Biochemist: What is the target, and where does the antibody sit on it?

Structural biologist: It is a bacterial nucleotidyltransferase, or possibly one domain of it. The site combines helical surfaces with a strand and nearby loops. All structures and outcomes here come from computation, not from binding measurements.

Biochemist: The target sequence is: MEQIQTFCDRWNITEFALFGSVLRDDFHADSDIDVLVTFTPESDHTLFDLVHMENELKNLFGRDVDLISRRGIERSLNYLRRNEILSSAQVIYAA

Our starting antibody Fv is: VH: QVQLQESGPELVKPGASVKISCKASGYKFTSLIISWVKQSNGKSLEWIGIIAPHYFFTNYNQKFKGKATLTVDQASSTAYMQLNSLTSEDSAVYYCVRLMTDSFISFYWGQGTTLTVSS VL: DIVLTQSPSSIYASLGERVTLTCKASQDISNKVNWFQQKPGKSPKTLIYRSSELADGVPSRFSGGGSGQDYSLTISSLEFEDIGIYYCLQYHGDPLTFGGGTRLEIK

The two are predicted to dock like this:
């Protein structure tokens, strides 16, 4: 938790949420951790920043992490995937 | 073992549109992240934009908004760039660049697609 | 936009010489710099990641360094195969931008 707070403060993240198998009974030792983050409105992160964030989280959790942003998913034309993620995500840290 | 194969050279008239393809291959199963770069006069390099469906991320250099449209067909591992309303200033070599997200952000360049816009 | 200024625009050097190319950014880019080599008639090839990390398969005579706004690429002993144009790229901010290139030629 403190490591997640430090990560969020460093990257200007206001909400850190989990979704996918980590929230379900089929989560196991080699499952990826799916993460949805919300940034401050003034943030202007590049894709390379998202890649760096994802790599930091992989080191923190000791397993593969799939990081996406709320801004990115809300702009997606894949309506089914967008709705599934946004409706199922569970916030575990909020600034 | 990452390889990028772009579509071949194009000769087009002003006002037309063109769609350049970039097929990624290799035996590594990673998400497809493709950037596009314009090289003018054999030296000047400009970033056009980037598309990464895994991250739900597409971004354009403001200079190329409305000029370029980036798409990806994940099933065929092929990225596309459509250029609209072509003028002689669009004549250039266009590179696709694959980003790999291992320990470092690695850049792998395609062979380039020469576009000639002539009246 | 973040402007990258490469100098010199051309280098004329002898085999075995030590060659240093510079890339100056219009603002601090926090080592978010890659270096590329483009040999005549070829597509660019990545030499250096993150200002100083040597890419796989690149000879150890190449090295990168710098911080803040000032970055450099060094070839410790110039070889004939090193002829080409060298570019820096910043990925600190969007849009990504390239330097104008440094042409390296053999005397």
């Amino acid at each position: 938790m403190e490591q997640i707070q430090t990560f969020c403060d460093r990257w200007n993240i206001t909400e850190f949420a989990l979704f996918g198998s980590v929230l379900r009974d089929d989560f196991h030792a080699d499952s990826d951790i799916d993460v949805l983050v919300t940034f401050t409105p003034e943030s202007d992160h590049t894709l390379f920043d998202l890649v760096h964030m994802e790599n930091e989280l992989k080191n923190l959790f000791g397993r593969d992490v799939d990081l996406i942003s709320r801004r990115g998913i809300e702009r997606s034309l894949n309506y089914l995937r967008r709705n599934e993620i946004l409706s199922s995500a569970q916030v575990i840290y909020a600034a | 073992q990452v390889q990028l194969q772009e579509s071949g050279p194009e000769l087009v008239k002003p006002g037309a549109s063109v769609k350049i393809s970039c097929k990624a291959s290799g035996y590594k199963f990673t998400s497809l992240i493709i950037s596009w770069v314009k090289q003018s006069n054999g030296k000047s390099l400009e970033w056009i934009g980037i598309i990464a469906p895994h991250y739900f991320f597409t971004n354009y250099n403001q200079k190329f908004k409305g000029k370029a449209t980036l798409t990806v067909d994940q099933a065929s591992s092929t990225a596309y760039m459509q250029l609209n309303s072509l003028t002689s200033e669009d004549s250039a070599v266009y590179y696709c660049v694959r980003l790999m997200t291992d320990s470092f952000i690695s850049f792998y360049w395609g062979q380039g697609t020469t576009l000639t816009v002539s009246s | 936009d973040i402007v990258l200024t490469q100098s010199p625009s051309s280098i004329y050097a002898s085999l075995g010489e030590r060659v240093t190319l510079t890339c100056k950014a219009s603002q601090d880019i926090s080592n978010k710099v890659n270096w590329f080599q483009q040999k005549p008639g070829k597509s660019p090839k990545t030499l250096i990641y993150r200002s100083s990390e040597l890419a796989d398969g690149v000879p150890s005579r190449f090295s990168g360094g710098g911080s803040g706004q000032d970055y450099s690429l060094t070839i410790s002993s110039l070889e004939f195969e090193d002829i080409g144009i060298y570019y820096c790229l910043q990925y600190h901010g969007d849009p990504l931008t390239f330097g104008g290139g440094t042409r390296l030629e053999i005397k």

How do we name the residues?

Structural biologist: H: and L: mark the antibody's heavy and light chains, each numbered sequentially. Unprefixed residues are the target's. Each step is compared with the reference, the best design so far.

Biochemist: Take H:threonine 101 to leucine, in CDR-H3. The threonine rests against Val51.

Structural biologist: Predicted binding is reduced, and the model finds no reliable pose. Leucine may be too bulky here, despite its hydrophobic neighbour.

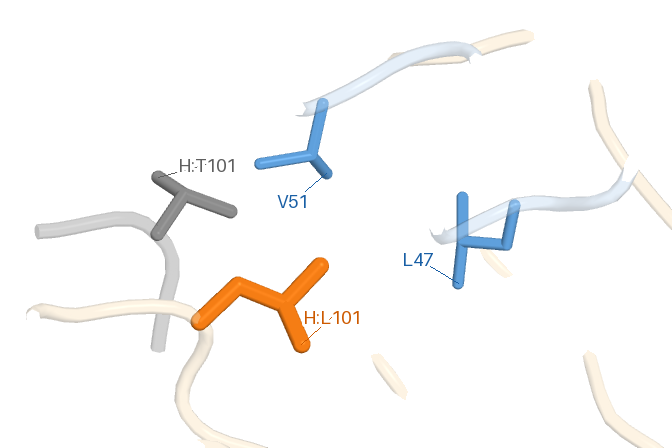
H:threonine 101 to leucine near Leu47 and Val51, with the old side chain gray, the new one orange and target residues blue. Each close-up shows one of several predicted models, with close polar atoms joined by dashes; the description keeps to bonds found in a majority of the models.

Biochemist: What about H:phenylalanine 56 to leucine, in CDR-H2? The ring touches Ile68, Gly72, Ile73, Ser76, Arg81 and Ile85.

Structural biologist: That is predicted to be harmless, with no real gain, so the reference stays. Leucine reaches only Ile68 and Ile73, while H:His54 gains a hydrogen bond to Glu54. Hydrophobic contact with the isoleucines may be enough to hold level.

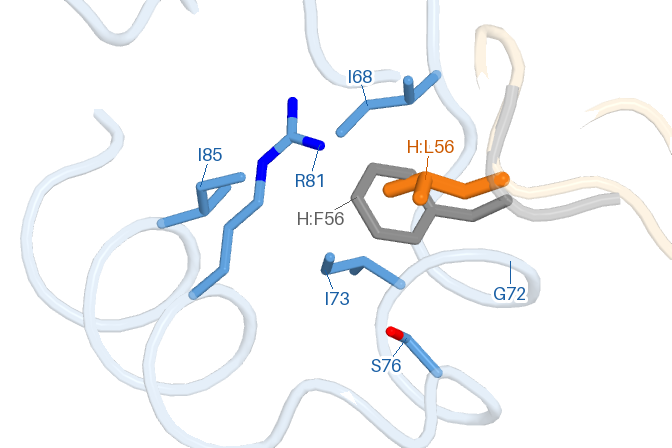
H:phenylalanine 56 to leucine beside Ile68, Ile73 and Arg81.

Biochemist: And that same ring replaced by an acid, H:phenylalanine 56 to aspartate?

Structural biologist: The antibody is far less likely to bind, by the model, and its placement becomes uncertain. Burying a charge against isoleucines is probably costly, even with Arg81 nearby.

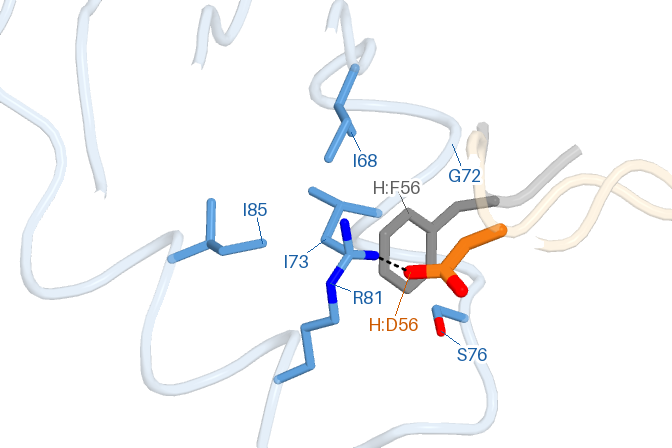
H:phenylalanine 56 to aspartate beside Ile68, Ile73 and Arg81.

Biochemist: Its neighbour lies against Thr46, Leu47 and Leu50. What does H:phenylalanine 57 to asparagine do?

Structural biologist: It is predicted to be harmful. No dependable pose emerges, perhaps because a small amide cannot cover the leucines as a ring does.

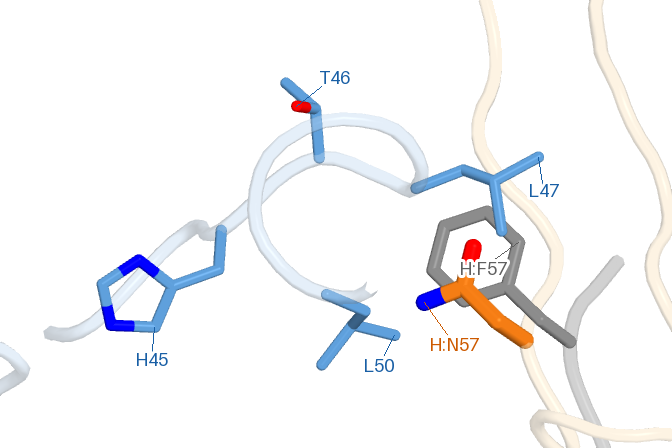
H:phenylalanine 57 to asparagine near Thr46, Leu47 and Leu50.

Biochemist: Consider H:aspartate 102 to asparagine, in CDR-H3. The aspartate has no consistent target contact.

Structural biologist: Predicted binding is essentially unchanged, and the edit is not kept. A backbone hydrogen bond links the new residue with Asn55, and H:His54 again bonds to Glu54. The charge here seems to matter little.

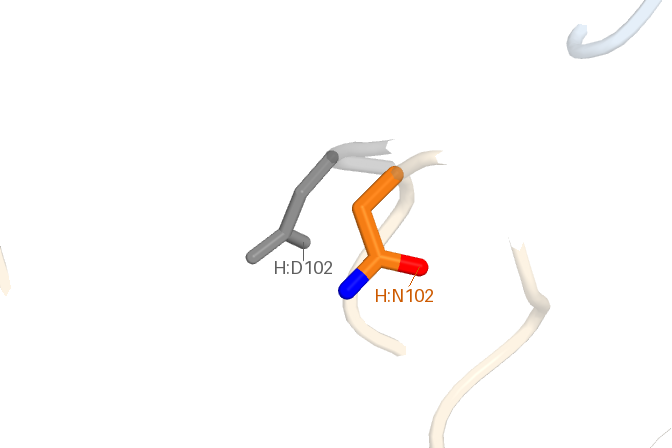
H:aspartate 102 to asparagine, with no target residue close enough to draw.

Biochemist: Now H:tyrosine 55 to aspartate with H:isoleucine 105 to leucine. The tyrosine, in CDR-H2, touches Leu47, Leu50, Val51 and Glu54, hydrogen bonding to the last. The isoleucine, in CDR-H3, meets Phe48.

Structural biologist: Predicted binding is sharply reduced, leaving no trustworthy pose. I suspect the aspartate, which gives up aromatic packing and could repel Glu54, but the two edits cannot be separated.

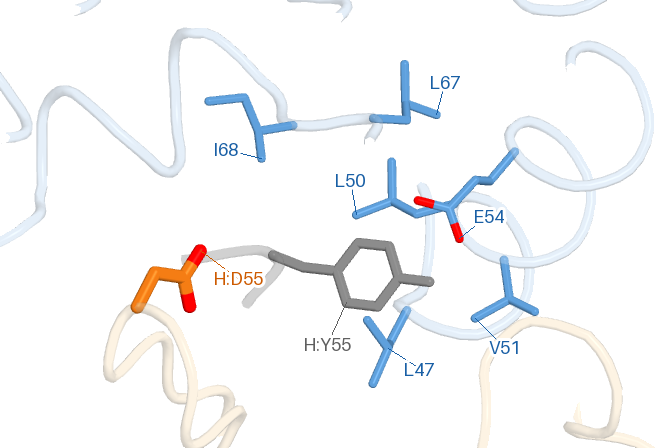
H:tyrosine 55 to aspartate, laid onto the earlier design's pose, near Leu47, Val51 and Glu54.

Biochemist: What of H:phenylalanine 56 to tyrosine, adding a hydroxyl to the ring beside Ile68 and Ile73?

Structural biologist: Predicted binding is improved, and this becomes the reference. Tyrosine keeps Ile68, Gly72, Ile73 and Ser76 but loses Arg81 and Ile85. Its hydroxyl might suit the patch's polar edge, though no new hydrogen bond appears and the contacts do not explain the gain.

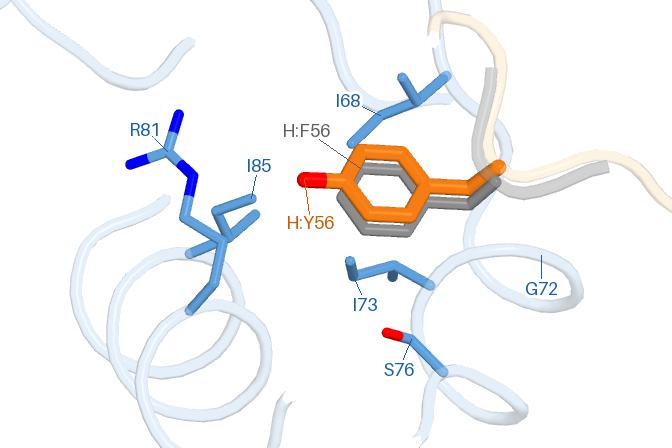
H:phenylalanine 56 to tyrosine beside Ile68, Gly72, Ile73 and Ser76.

Biochemist: Suppose we combine H:tyrosine 56 to leucine with H:phenylalanine 57 to valine. Those rings cover the Ile68 and Leu47 patches, respectively.

Structural biologist: The pair is predicted to be very harmful, and the model cannot place the antibody with confidence. Leucine earlier matched phenylalanine at H:56, which casts suspicion on the valine, but surrendering the tyrosine probably costs something too.

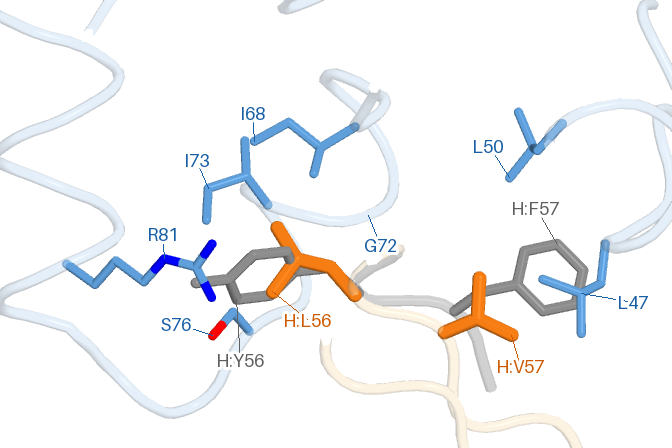
H:tyrosine 56 to leucine and H:phenylalanine 57 to valine near Leu47, Leu50, Ile68 and Ile73.

Biochemist: And H:tyrosine 56 to arginine alone, where the ring meets Ile68, Gly72, Ile73 and Ser76?

Structural biologist: By the model, binding is much less likely. No pose is convincing. Both charges have now fared badly here, suggesting a preference for neutral packing, and Arg81 may also repel arginine.

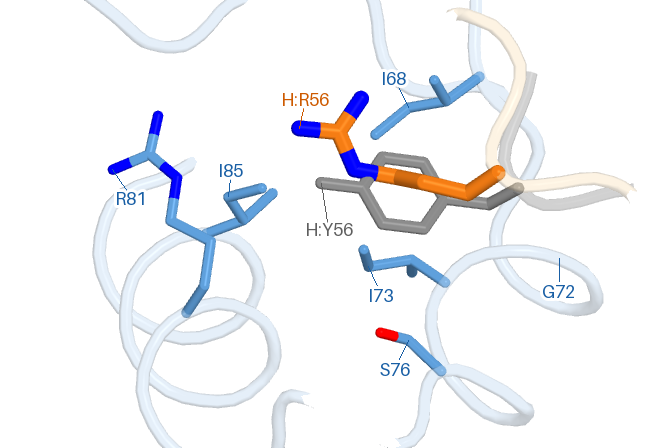
H:tyrosine 56 to arginine beside Ile68, Ile73 and Arg81.

Biochemist: Next is H:phenylalanine 104 to isoleucine with L:aspartate 94 to asparagine. The phenylalanine, in CDR-H3, has no lasting target contact, while the aspartate, in CDR-L3, touches Thr46.

Structural biologist: Together they are predicted to be helpful, and both enter the reference. H:Ile104 still makes no stable contact. L:Asn94 lies against Asp44 and Thr46, hydrogen bonding to Asp44 and the His45 backbone. Replacing an acid with a hydrogen bond donor beside Asp44 plausibly helps, though neither edit is tested alone.

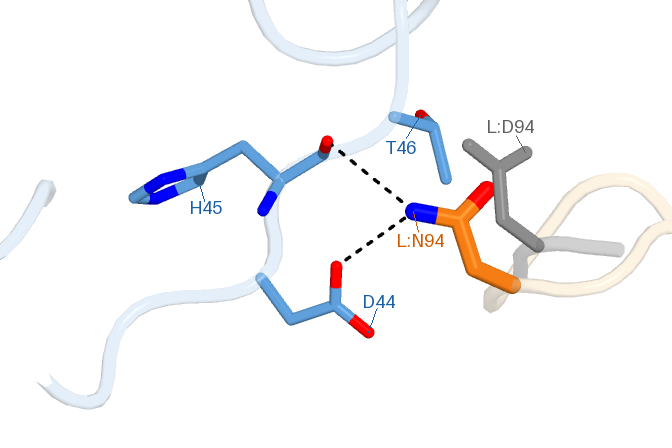
L:aspartate 94 to asparagine beside Asp44, His45 and Thr46.

Biochemist: How about H:phenylalanine 57 to threonine with H:aspartate 102 to serine? The ring covers Thr46, Leu47 and Leu50, and the aspartate holds nothing steadily.

Structural biologist: Predicted binding is greatly reduced. Threonine only grazes Leu50, serine just brushes Val51, and H:Tyr56 loses Ser76. Losing the ring is the likelier cause, since every variant lacking it fares worse, but serine may contribute.

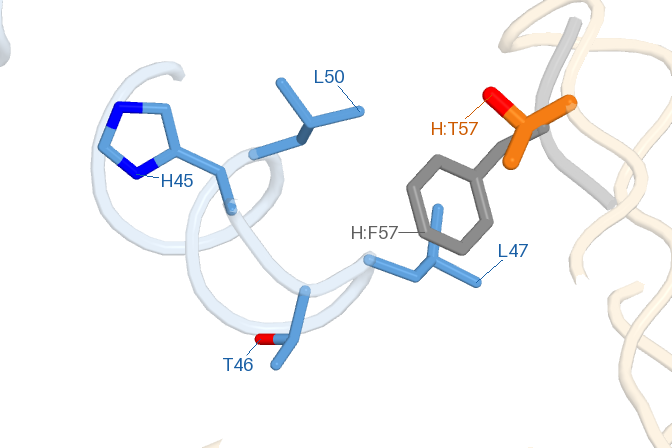
H:phenylalanine 57 to threonine near Thr46, Leu47 and Leu50.

Biochemist: In CDR-L3, take L:asparagine 94 to threonine with L:leucine 96 to isoleucine. The asparagine bonds to Asp44 and His45, and the leucine sits against Phe48.

Structural biologist: That design is far less likely to bind, by the model. Threonine loses the hydrogen bonds and scarcely reaches Thr46, while isoleucine has no firm contact. Both branch close to the backbone and may lack the reach, so either could be responsible.

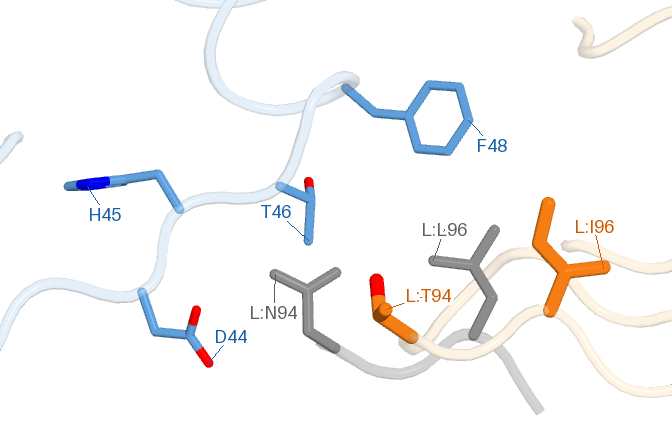
L:asparagine 94 to threonine and L:leucine 96 to isoleucine near Asp44, His45, Thr46 and Phe48.

Biochemist: What about H:tyrosine 56 to glutamine with L:lysine 32 to asparagine? The tyrosine spans the Ile68 patch, and the lysine, in CDR-L1, forms a salt bridge with Asp49.

Structural biologist: The combination is predicted to be harmful. Glutamine retains Ile68, Gly72 and Ile73 but not Ser76, and the salt bridge disappears. The cost could come from poorer packing, the lost charge pair or both.

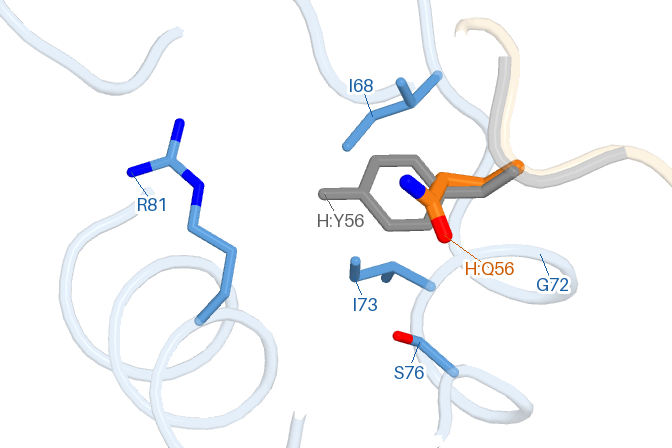
H:tyrosine 56 to glutamine beside Ile68, Gly72, Ile73 and Ser76.

Biochemist: And L:leucine 96 to valine by itself, at the contact with Phe48?

Structural biologist: Predicted binding is reduced. Valine, like isoleucine, fails to stay in touch with Phe48, suggesting that leucine's shape matters as well as its hydrophobicity.

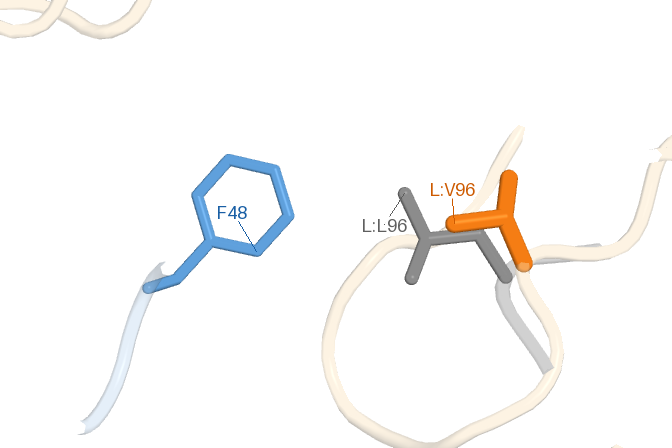
L:leucine 96 to valine near Phe48.

Biochemist: In the reference, CDR-H3 also meets Phe48 through position 107. What does H:phenylalanine 107 to tryptophan do?

Structural biologist: The antibody is more likely to bind, by the model, so the edit is kept. Tryptophan still lies against Phe48, while L:Asn94 loses its Thr46 contact. The broader ring may enclose Phe48 more snugly, though it gains no new partner.

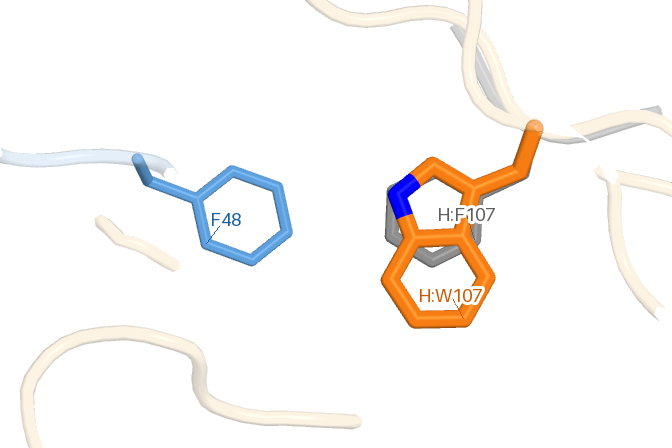
H:phenylalanine 107 to tryptophan beside Phe48.

Biochemist: Which design is best overall?

Structural biologist: The one carrying H:Tyr56, H:Ile104, H:Trp107 and L:Asn94. Its predicted binding is greatly improved over the start, with moderate confidence in the interface.

Its sequence is: VH: QVQLQESGPELVKPGASVKISCKASGYKFTSLIISWVKQSNGKSLEWIGIIAPHYYFTNYNQKFKGKATLTVDQASSTAYMQLNSLTSEDSAVYYCVRLMTDSIISWYWGQGTTLTVSS VL: DIVLTQSPSSIYASLGERVTLTCKASQDISNKVNWFQQKPGKSPKTLIYRSSELADGVPSRFSGGGSGQDYSLTISSLEFEDIGIYYCLQYHGNPLTFGGGTRLEIK

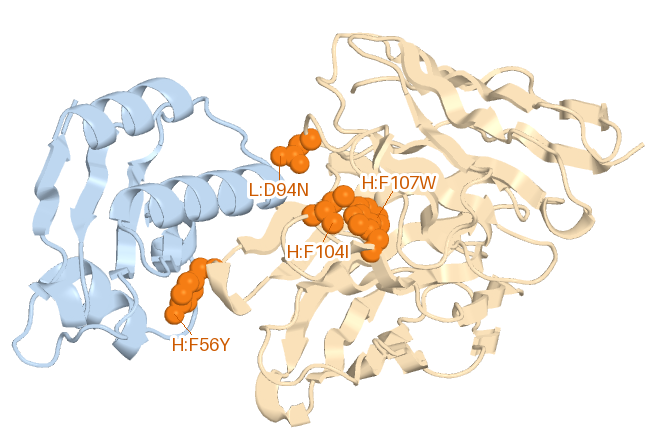
The final complex, with the target pale blue, the antibody pale orange and side chains that differ from the start as orange spheres.

Biochemist: So what does this target want from a binder?

Structural biologist: The predictions favor hydrophobic cover for Leu47 and Phe48. H:Tyr55 and H:Phe57 bring rings to Leu47, alongside the untested H:Ile33, H:Ile50 and H:Ala52. Phe48 is surrounded by H:Leu99, H:Ile105, H:Trp107, L:Tyr91 and L:Leu96, with tryptophan preferred at H:107 and leucine at L:96. The Ile68 and Ile73 patch favors a neutral side chain at H:56, tyrosine above all.

Polar partners complete the modelled interface: L:Asn94 for Asp44 and His45, L:Lys32 for Asp49, H:Tyr55 for Glu54 and H:His54 for Asp66, although none is isolated as essential. The predictions argue against charge at H:56, small residues at H:57, leucine in place of H:Thr101 and early branching at L:96. More tentatively, they disfavor acids facing Asp44 or Glu54.